# Nanobody design against a Marsarchaeota histidine phosphatase family protein

A helix-borne tyrosine is the landmark of this site on a histidine phosphatase family protein from Candidatus Marsarchaeota group 2. Around it lie glutamates, hydrophobic side chains and several loops. All structures and binding outcomes here are computed, and none has been measured.

Target: MLVYCVRHAETEANVSNFFPTHDTKLTPRGYSQAEFLAGNLTGIGIEAIYSSPTVRTMETASIIASKLGINVTVEHRLREVELGELAGRSYVEIRSSDPFWYREYFTDEQKYGVEKFSDLMQRVVKFVEELASAGRRRVVLVTHLEPIRALVAAALGTHGEWIRRIRINNASITLLGYSAGSLRLYCVNWLPLKEYFEGQGL

Starting nanobody: QVQLQESGGGLVQAGGSLRLSCAASGSISSSSISTWYRQAPGKQREWVATMTPSGRLYYASSVEGRFTLSRDNAKNTVYLQMNSLKPEDTAVYYCNLFKDGEQYWGQGTQVTVSS

Computed backbone of the complex, before any changes:
């Protein structure tokens, strides 16, 4: 099975350096990114689109669906890492006061109540396994930064703080294969090189 | 917990027009995504048109220039204006709403276009 992982296009939270909320919308540039991305998914035999249940992922998925002519299915296991008390806050402010805020993903620390990276990885891998068991061949997953990192980590057979050094840009494609209980990594963070540095948020 | 009710379907001659309505039991917020789908007998459901929260409109190539999607927030209603109808437009039309992390579906309304 081939799994085309799409990070949602640029949002207002990416531009303003805020942690997103459920209702965070795409920017005008985000719409252009999604339209270009959708054109690159045509003609390759995509049979299903699954999206995280957020406005930003559903907007991105709807634009892809408009080019592919197929439905979007909401999948809760594709949601971003649960951010707890970080949701909707200034990233710049948090980074200044607590530069290692992300360590809570990998430790027993519970300062903000964020989801553990291992739990995130388990829920996204289980969804991919279920798609393969259902006989899916080529699917698009419209999701977020940390779920894509989690699938990359699962394909590499390891995880830790180093996974945060892997850049996944807005509107990028990460391609994995799933066969016989194993993930294979084919491509990470694909987008045109000129798009890589144009207004990309973290 | 939104209920959707489609209306405005029926029998029309080729070249005619119909306006479909999708009334929501709750508020259609500025963060909602509205989509129309259709399903002809013996075929898979196909995507027809989407309105994004910012009001951007996307149409299937088969209906572009003939169909217009609009929204009346005061009435919590989404409309699909269908002009220059063709026999190929014959289908059950379904409205879909994405709101607050959930998708909601109407029961559908029949559109039949005779030659």
């Amino acid at each position: 099975m081939l799994v085309y992982c799409v990070r949602h296009a640029e949002t207002e939270a990416n531009v303003s350096n805020f942690f997103p909320t459920h209702d965070t919308k795409l920017t005008p540039r985000g719409y252009s990114q999604a339209e270009f991305l959708a054109g690159n998914l045509t003609g390759i035999g995509i049979e299903a689109i699954y999206s995280s249940p957020t406005v930003r992922t559903m907007e991105t998925a709807s634009i892809i669906a408009s080019k592919l002519g197929i439905n979007v299915t909401v999948e809760h296991r594709l949601r971003e890492v649960e951010l707890g008390e970080l949701a909707g806050r200034s990233y710049v402010e948090i980074r200044s006061s607590d530069p290692f805020w992300y360590r809570e993903y990998f430790t027993d620390e519970q300062k903000y109540g964020v989801e553990k990276f291992s739990d995130l990885m388990q829920r996204v891998v289980k969804f991919v396994e279920e798609l393969a068991s259902a006989g899916r061949r080529r699917v698009v997953l419209v999701t977020h930064l940390e779920p894509i990192r989690a699938l990359v980590a699962a394909a590499l057979g390891t995880h830790g703080e180093w996974i945060r050094r892997i850049r996944i840009n807005n509107a990028s494609i990460t391609l994995l294969g799933y066969s016989a209980g194993s993930l294979r990594l084919y491509c990470v963070n694909w987008l045109p090189l000129k798009e890589y540095f144009e207004g990309q948020g973290l | 917990q939104v209920q959707l009710q489609e209306s405005g379907g029926g029998l029309v001659q080729a070249g005619g027009s119909l306006r479909l309505s999708c009334a929501a039991s709750g508020s259609i917020s500025s963060s909602s995504i509205s989509t129309w789908y259709r399903q002809a007998p013996g075929k898979q459901r196909e995507w027809v048109a989407t309105m994004t929260p910012s009001g951007r409109l996307y149409y299937a190539s088969s209906v572009e220039g003939r169909f217009t999607l609009s929204r009346d927030n005061a009435k919590n209603t989404v409309y699909l204006q269908m002009n220059s109808l063709k026999p190929e437009d014959t289908a059950v039309y379904y409205c879909n709403l994405f709101k607050d992390g959930e998708q909601y579906w109407g029961q559908g309304t029949q559109v039949t276009v005779s030659s």

Residues are numbered sequentially along each chain, without an antibody numbering scheme. Substitutions are always in the nanobody. Each design is built on, and compared with, the baseline, meaning the best design so far.

Design 1. Y58F removes the hydroxyl from a CDR2 tyrosine that hydrogen-bonds to target Glu35 and packs against Glu35, Ile63 and Ser66. Predicted binding is weaker. The phenylalanine touches target Tyr31, Glu35 and Ile63, but the hydrogen bond and the Ser66 contact are gone. A ring beside the carboxylate may fit less well without its hydroxyl.

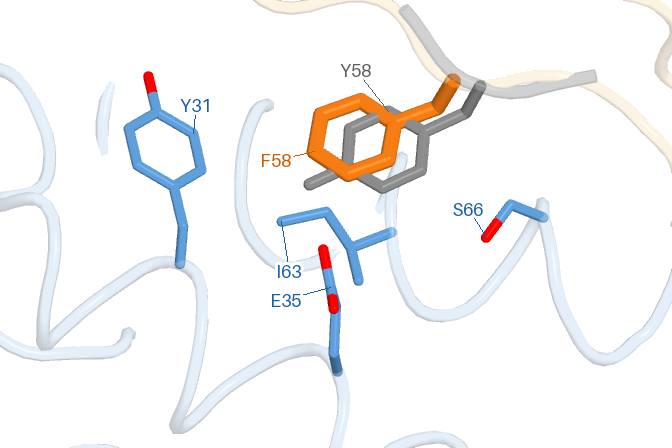
Y58F beside target Tyr31, Glu35, Ile63 and Ser66, with the old side chain in gray, the new one in orange and the target's residues in blue. Each close-up shows one of several predicted models, with close polar atoms joined by dashes; the text goes by what most predictions agree on, which may be fewer bonds.

Design 2. F98M replaces a CDR3 ring that lies against target Pro53, Thr54, Val55, Met58 and Val74. The design comes out far behind in the prediction, with no reliable placement on the target. Flexible methionine probably cannot cover this largely hydrophobic patch as a flat ring does.

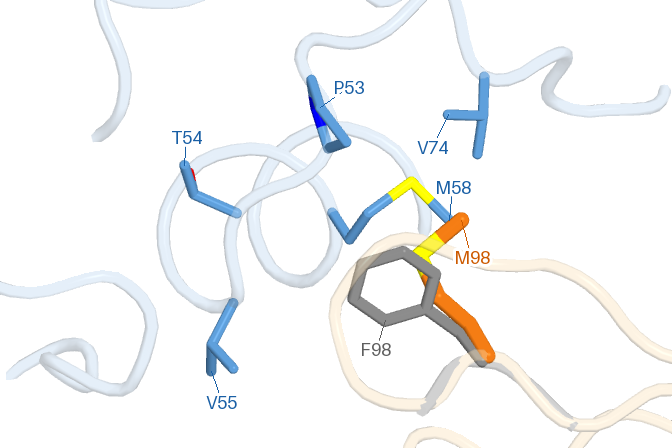
F98M, overlaid on the baseline pose, with target Pro53, Thr54, Val55, Met58 and Val74.

Design 3. Q103E changes a CDR3 glutamine that hydrogen-bonds to the backbone of target Val72 and rests on Val74. Predicted binding is much weaker, and the model finds no convincing complex. Glutamate has nearly the same shape but cannot donate a hydrogen bond, so it likely leaves a charge facing a backbone carbonyl.

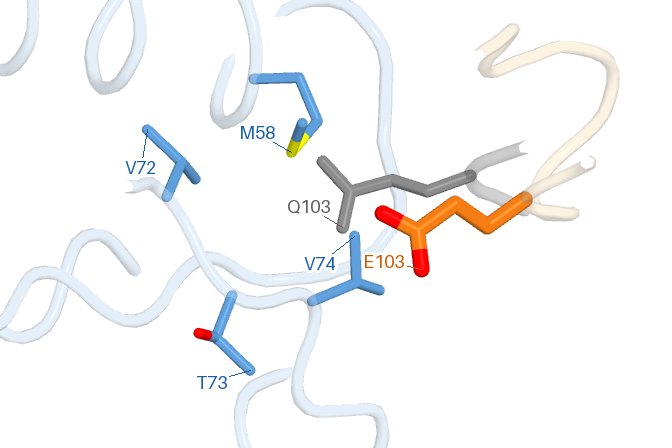
Q103E with target Met58, Val72, Thr73 and Val74.

Design 4. R56N shortens a CDR2 arginine that leans on target Tyr31. This design falls far behind in the prediction, and its docking is uncertain. Asparagine may be too short to cover the ring, and it gives up a positive charge near target Glu35.

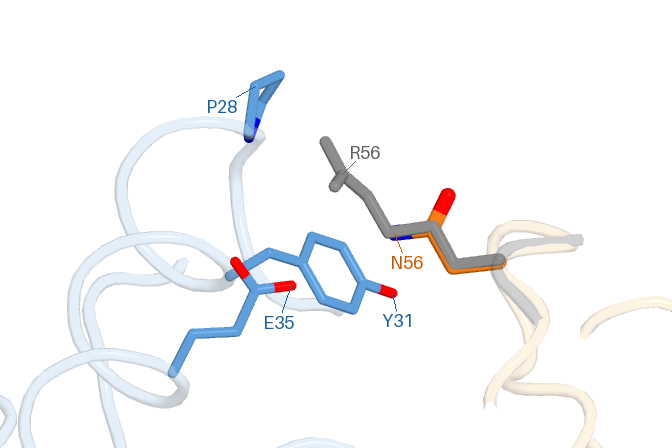
R56N, overlaid on the baseline pose, near target Pro28, Tyr31 and Glu35.

Design 5. S54R lengthens a CDR2 serine that touches and hydrogen-bonds to target Tyr31. Predicted binding is stronger, and this design becomes the baseline. Arginine forms a salt bridge with target Glu12, hydrogen-bonds to the Leu26 backbone and packs against Lys25 and Tyr31. Reaching these new partners appears to outweigh losing the serine's hydrogen bond.

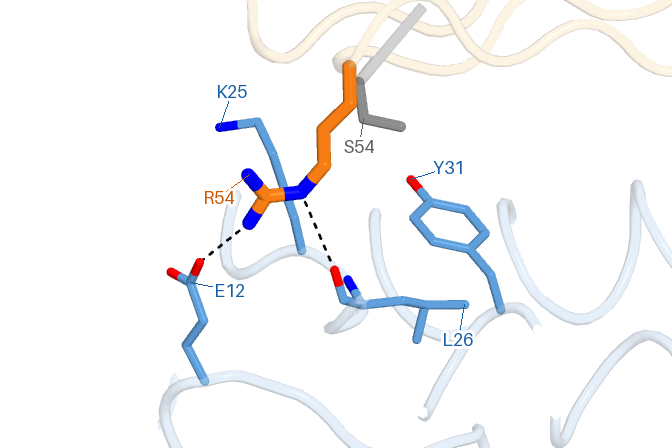
S54R with target Glu12, Lys25, Leu26 and Tyr31.

Design 6. S30W puts tryptophan in place of a CDR1 serine that, in the current baseline, only grazes target Lys25. Predicted binding is far weaker, with no dependable pose. The bulky indole may disturb CDR1 or crowd the target loop, though the serine's slight contact offers little explanation.

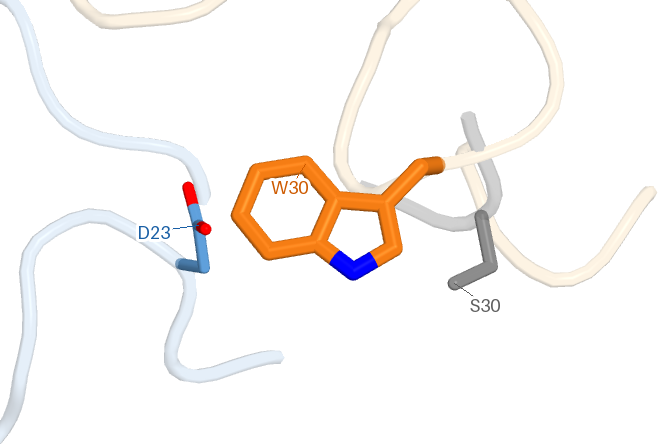
S30W, overlaid on the baseline pose, near target Asp23.

Design 7. Y59F removes the hydroxyl from a CDR2 tyrosine that just brushes target Ser66. The prediction is essentially unchanged, and the substitution is not kept. Phenylalanine makes the same marginal contact, suggesting that the hydroxyl contributes little.

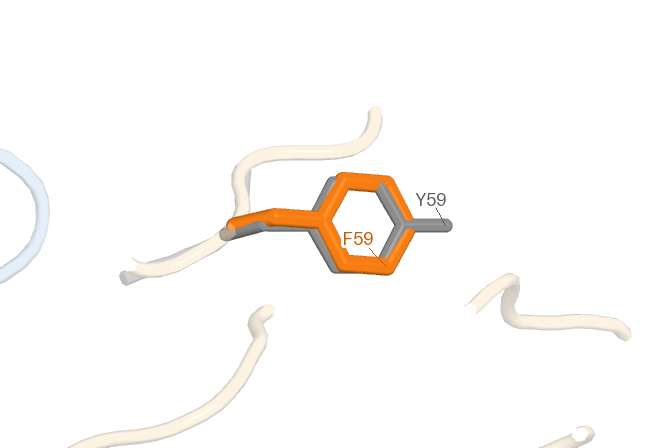
Y59F, with no target residue near enough to be drawn.

Design 8. G101Q adds a side chain to a CDR3 glycine in faint contact with target His22 and Pro53. The design comes out ahead in the prediction and is the new baseline. Glutamine packs against both residues, plausibly filling space that glycine leaves empty. Elsewhere, nanobody Asp100 no longer sits close to the like charge of target Asp23, which may help, while nanobody Thr52 loses a hydrogen bond to target Tyr31.

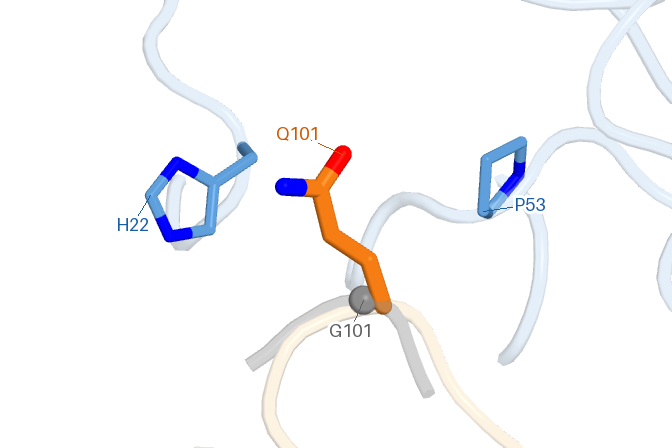
G101Q with target His22 and Pro53.

Design 9. I33A/Q101D trims a CDR1 isoleucine that packs on target Met58 and Glu59, and places aspartate where glutamine meets target His22 and Pro53. Predicted binding is much weaker, and no clear binding mode emerges. Alanine offers less hydrophobic surface and aspartate is shorter and charged, so either substitution, or both, could be responsible.

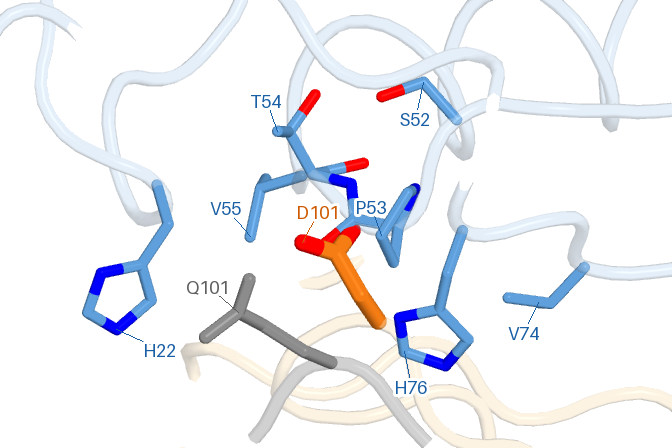
Q101D, overlaid on the baseline pose, among target residues including His22, Pro53, Val74 and His76.

Design 10. T52L/Y58L puts two leucines into CDR2. The threonine packs on target Tyr31, and the tyrosine contacts target Glu35, Ile63 and Ser66, hydrogen-bonding to Glu35. Predicted binding is stronger, and both substitutions enter the baseline. Leu52 spans target Tyr31 and Ile63, while Leu58 keeps Ile63 and Ser66 but leaves Glu35. Nanobody Ser31 gains a hydrogen bond to target Lys25, nanobody Gln103 gains one to the target's Val74 backbone, and nanobody Arg54 comes off target Tyr31. Better hydrophobic packing around Ile63 may repay the Glu35 hydrogen bond that design 1 also loses, but neither leucine can be credited alone.

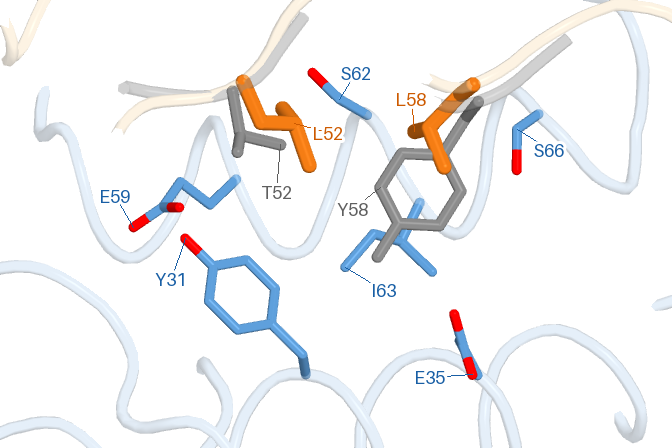
T52L/Y58L with target Tyr31, Glu35, Ile63, Ser66 and their neighbours.

Design 11. I33V/P53R shortens the CDR1 isoleucine on target Met58 and Glu59 and replaces a CDR2 proline that packs against target Lys25 and Glu59. The pair ends up far behind in the prediction. Valine loses Met58 and only skims target Glu59 and Ser62. Arginine gains a salt bridge to target Asp23 but brings its charge close to Lys25, which loses its contacts with nanobody Ser31 and Arg54. Both lost packing and repulsion are plausible causes.

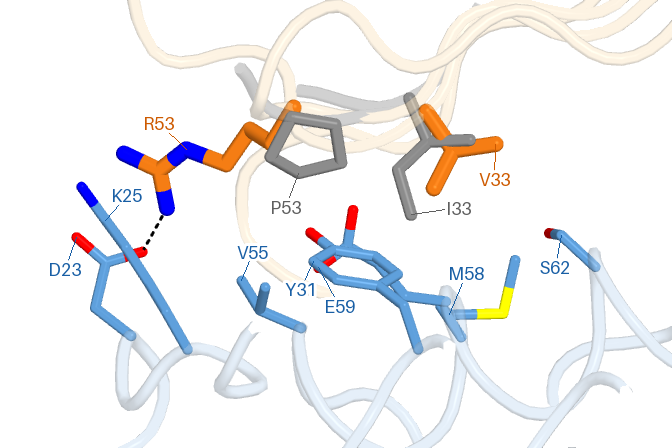
I33V/P53R with target residues including Asp23, Lys25, Met58, Glu59 and Ser62.

Design 12. P53Y swaps the same proline, on target Lys25 and Glu59, for an uncharged aromatic residue. Predicted binding is weaker. Tyrosine packs on target Val55 and Glu59, and its backbone hydrogen-bonds to Glu59, but it leaves Lys25. Nanobody Ser31 loses its bond to that lysine, and nanobody Phe98 loses target Val55. The larger ring seems to unsettle its neighbours' contacts.

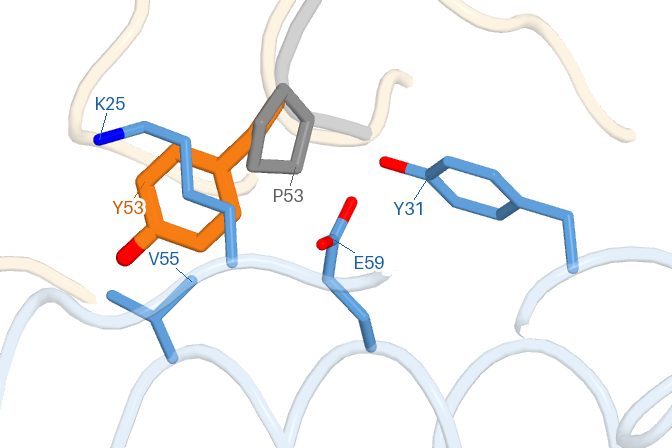
P53Y with target Lys25, Tyr31, Val55 and Glu59.

Design 13. S31H enlarges a CDR1 serine that touches target Asp23 and hydrogen-bonds to Lys25. It comes out about level in the prediction, so serine stays. Histidine preserves both interactions and adds packing on Lys25, and framework Trp47 gains a backbone hydrogen bond with target Gly69. Either polar side chain apparently serves here.

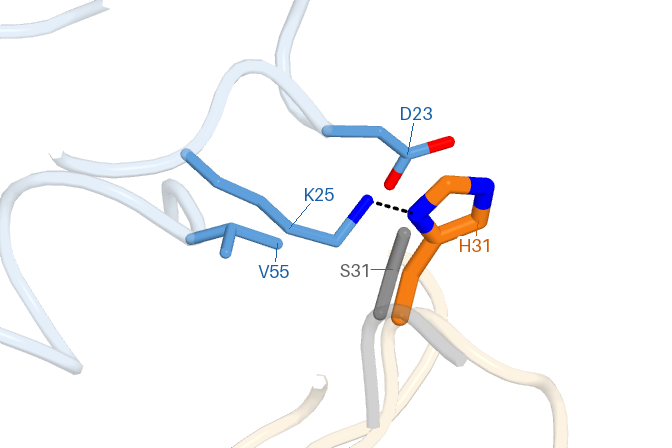
S31H with target Asp23, Lys25 and Val55.

Design 14. P53R, now alone, replaces the proline against target Lys25 and Glu59. Predicted binding is far weaker, so this substitution is enough for a large setback without I33V. Arginine hydrogen-bonds to the target's Asp23 backbone and packs on Lys25, Val55 and Glu59, yet again puts positive charge beside Lys25. Nanobody Ser31 and Arg54 both lose that lysine. Every replacement of this proline breaks the Ser31 hydrogen bond, which suggests that its compact shape matters, with repulsion adding to arginine's cost.

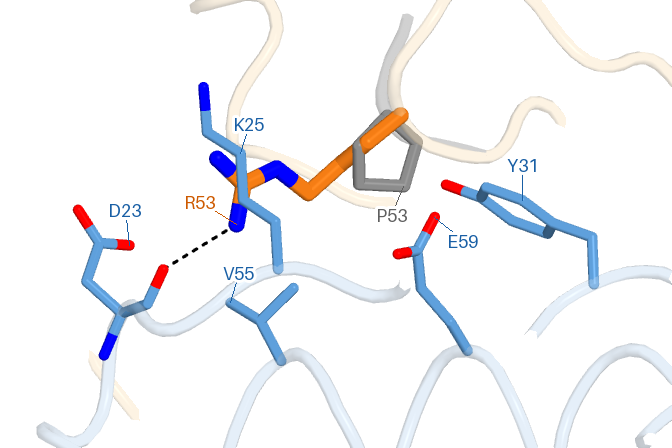
P53R with target Asp23, Lys25, Tyr31, Val55 and Glu59.

Design 15. F98I puts a branched aliphatic side chain in place of the ring on target Pro53, Thr54, Val55, Met58 and Val74. The prediction places it far behind. Isoleucine retains only Met58. The nanobody appears to shift, as its framework gains hydrogen bonds to target Asn71 and Val72 while its Gln103 loses the bond to Val72. Together with F98M, this suggests that hydrophobicity alone is not enough here.

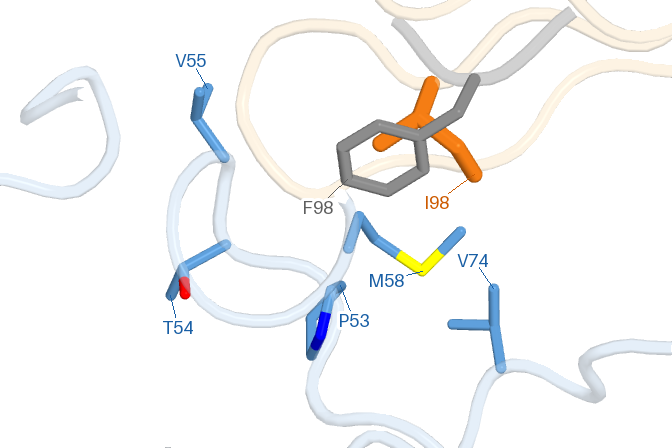
F98I with target Pro53, Thr54, Val55, Met58 and Val74.

Design 16. E102Q neutralizes a CDR3 glutamate at the fringe of target His76. Predicted binding stays about the same, and the baseline keeps glutamate. Glutamine makes no lasting contact with the target, so the charge here probably matters little.

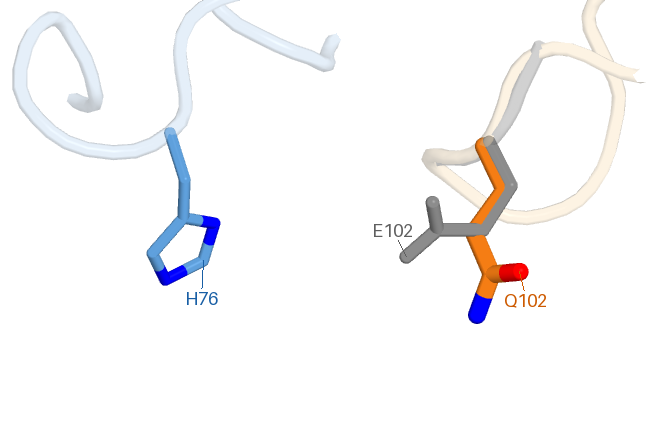
E102Q near target His76.

Design 17. L52K introduces a charge where the CDR2 leucine packs on target Tyr31 and Ile63. Predicted binding drops steeply, and the complex cannot be modelled with confidence. Despite nearby target glutamates, burying an amine against these two side chains is likely costly.

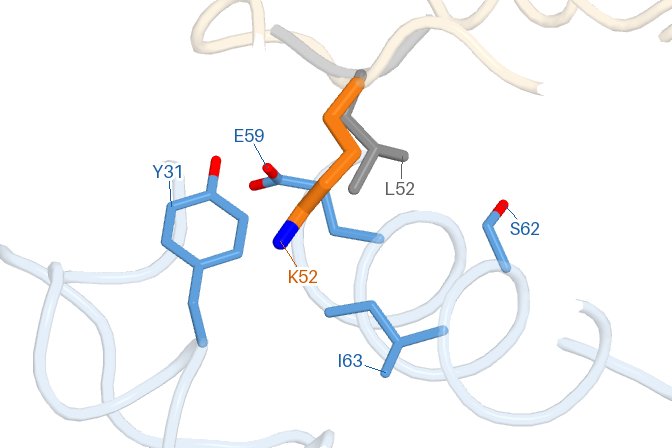
L52K, overlaid on the baseline pose, with target Tyr31, Glu59, Ser62 and Ile63.

The best design overall is design 10, carrying T52L/S54R/Y58L/G101Q. Its interface is modelled with confidence, and its predicted binding is far stronger than that of the starting nanobody.

Final nanobody: QVQLQESGGGLVQAGGSLRLSCAASGSISSSSISTWYRQAPGKQREWVATMLPRGRLLYASSVEGRFTLSRDNAKNTVYLQMNSLKPEDTAVYYCNLFKDQEQYWGQGTQVTVSS

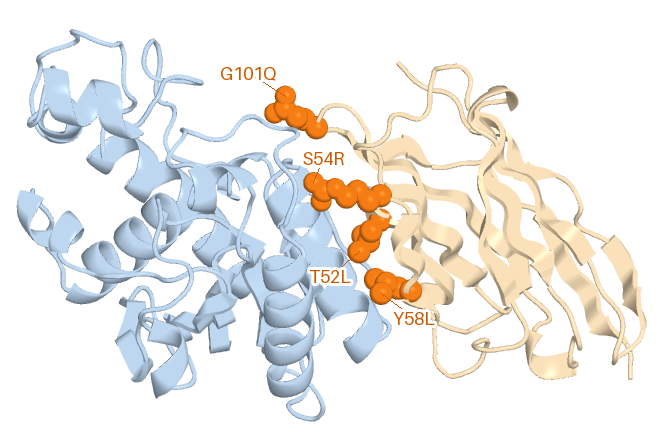
The final complex, with the target in pale blue, the nanobody in pale orange and the side chains that differ from the start as orange spheres.

The predictions favor a binder that covers two largely hydrophobic patches. Phe98 supplies a broad ring for the target's Pro53, Val55, Met58 and Val74, with Ile33 alongside on Met58. The Leu52 and Leu58 pair covers target Ile63, with Leu52 also on Tyr31. Framework Tyr37 and Trp47 rest on target Asn71 and on Ser66 and Gly69, respectively.

Around these patches, the predictions favor long polar side chains with specific partners. Arg54 reaches target Glu12, and Arg56 lies on target Tyr31 and forms a salt bridge with Glu35 in the final model. Gln101 packs on and hydrogen-bonds to target His22, and Gln103 bonds to the target backbone at Val72 and Val74. Beside target Lys25, the preferred residues are a compact proline at nanobody position 53 and a hydrogen-bonding one at 31. Nanobody positions 59 and 102 tolerate the conservative substitutions tried.

The nanobody changes to avoid, by these predictions, are losing the ring at 98, shortening Arg56, and placing tryptophan at 30, a large residue at 53, positive charge at 52 or 53, or negative charge at 103. Trimming Ile33 and putting aspartate at 101 are also suspect, though neither is tested alone.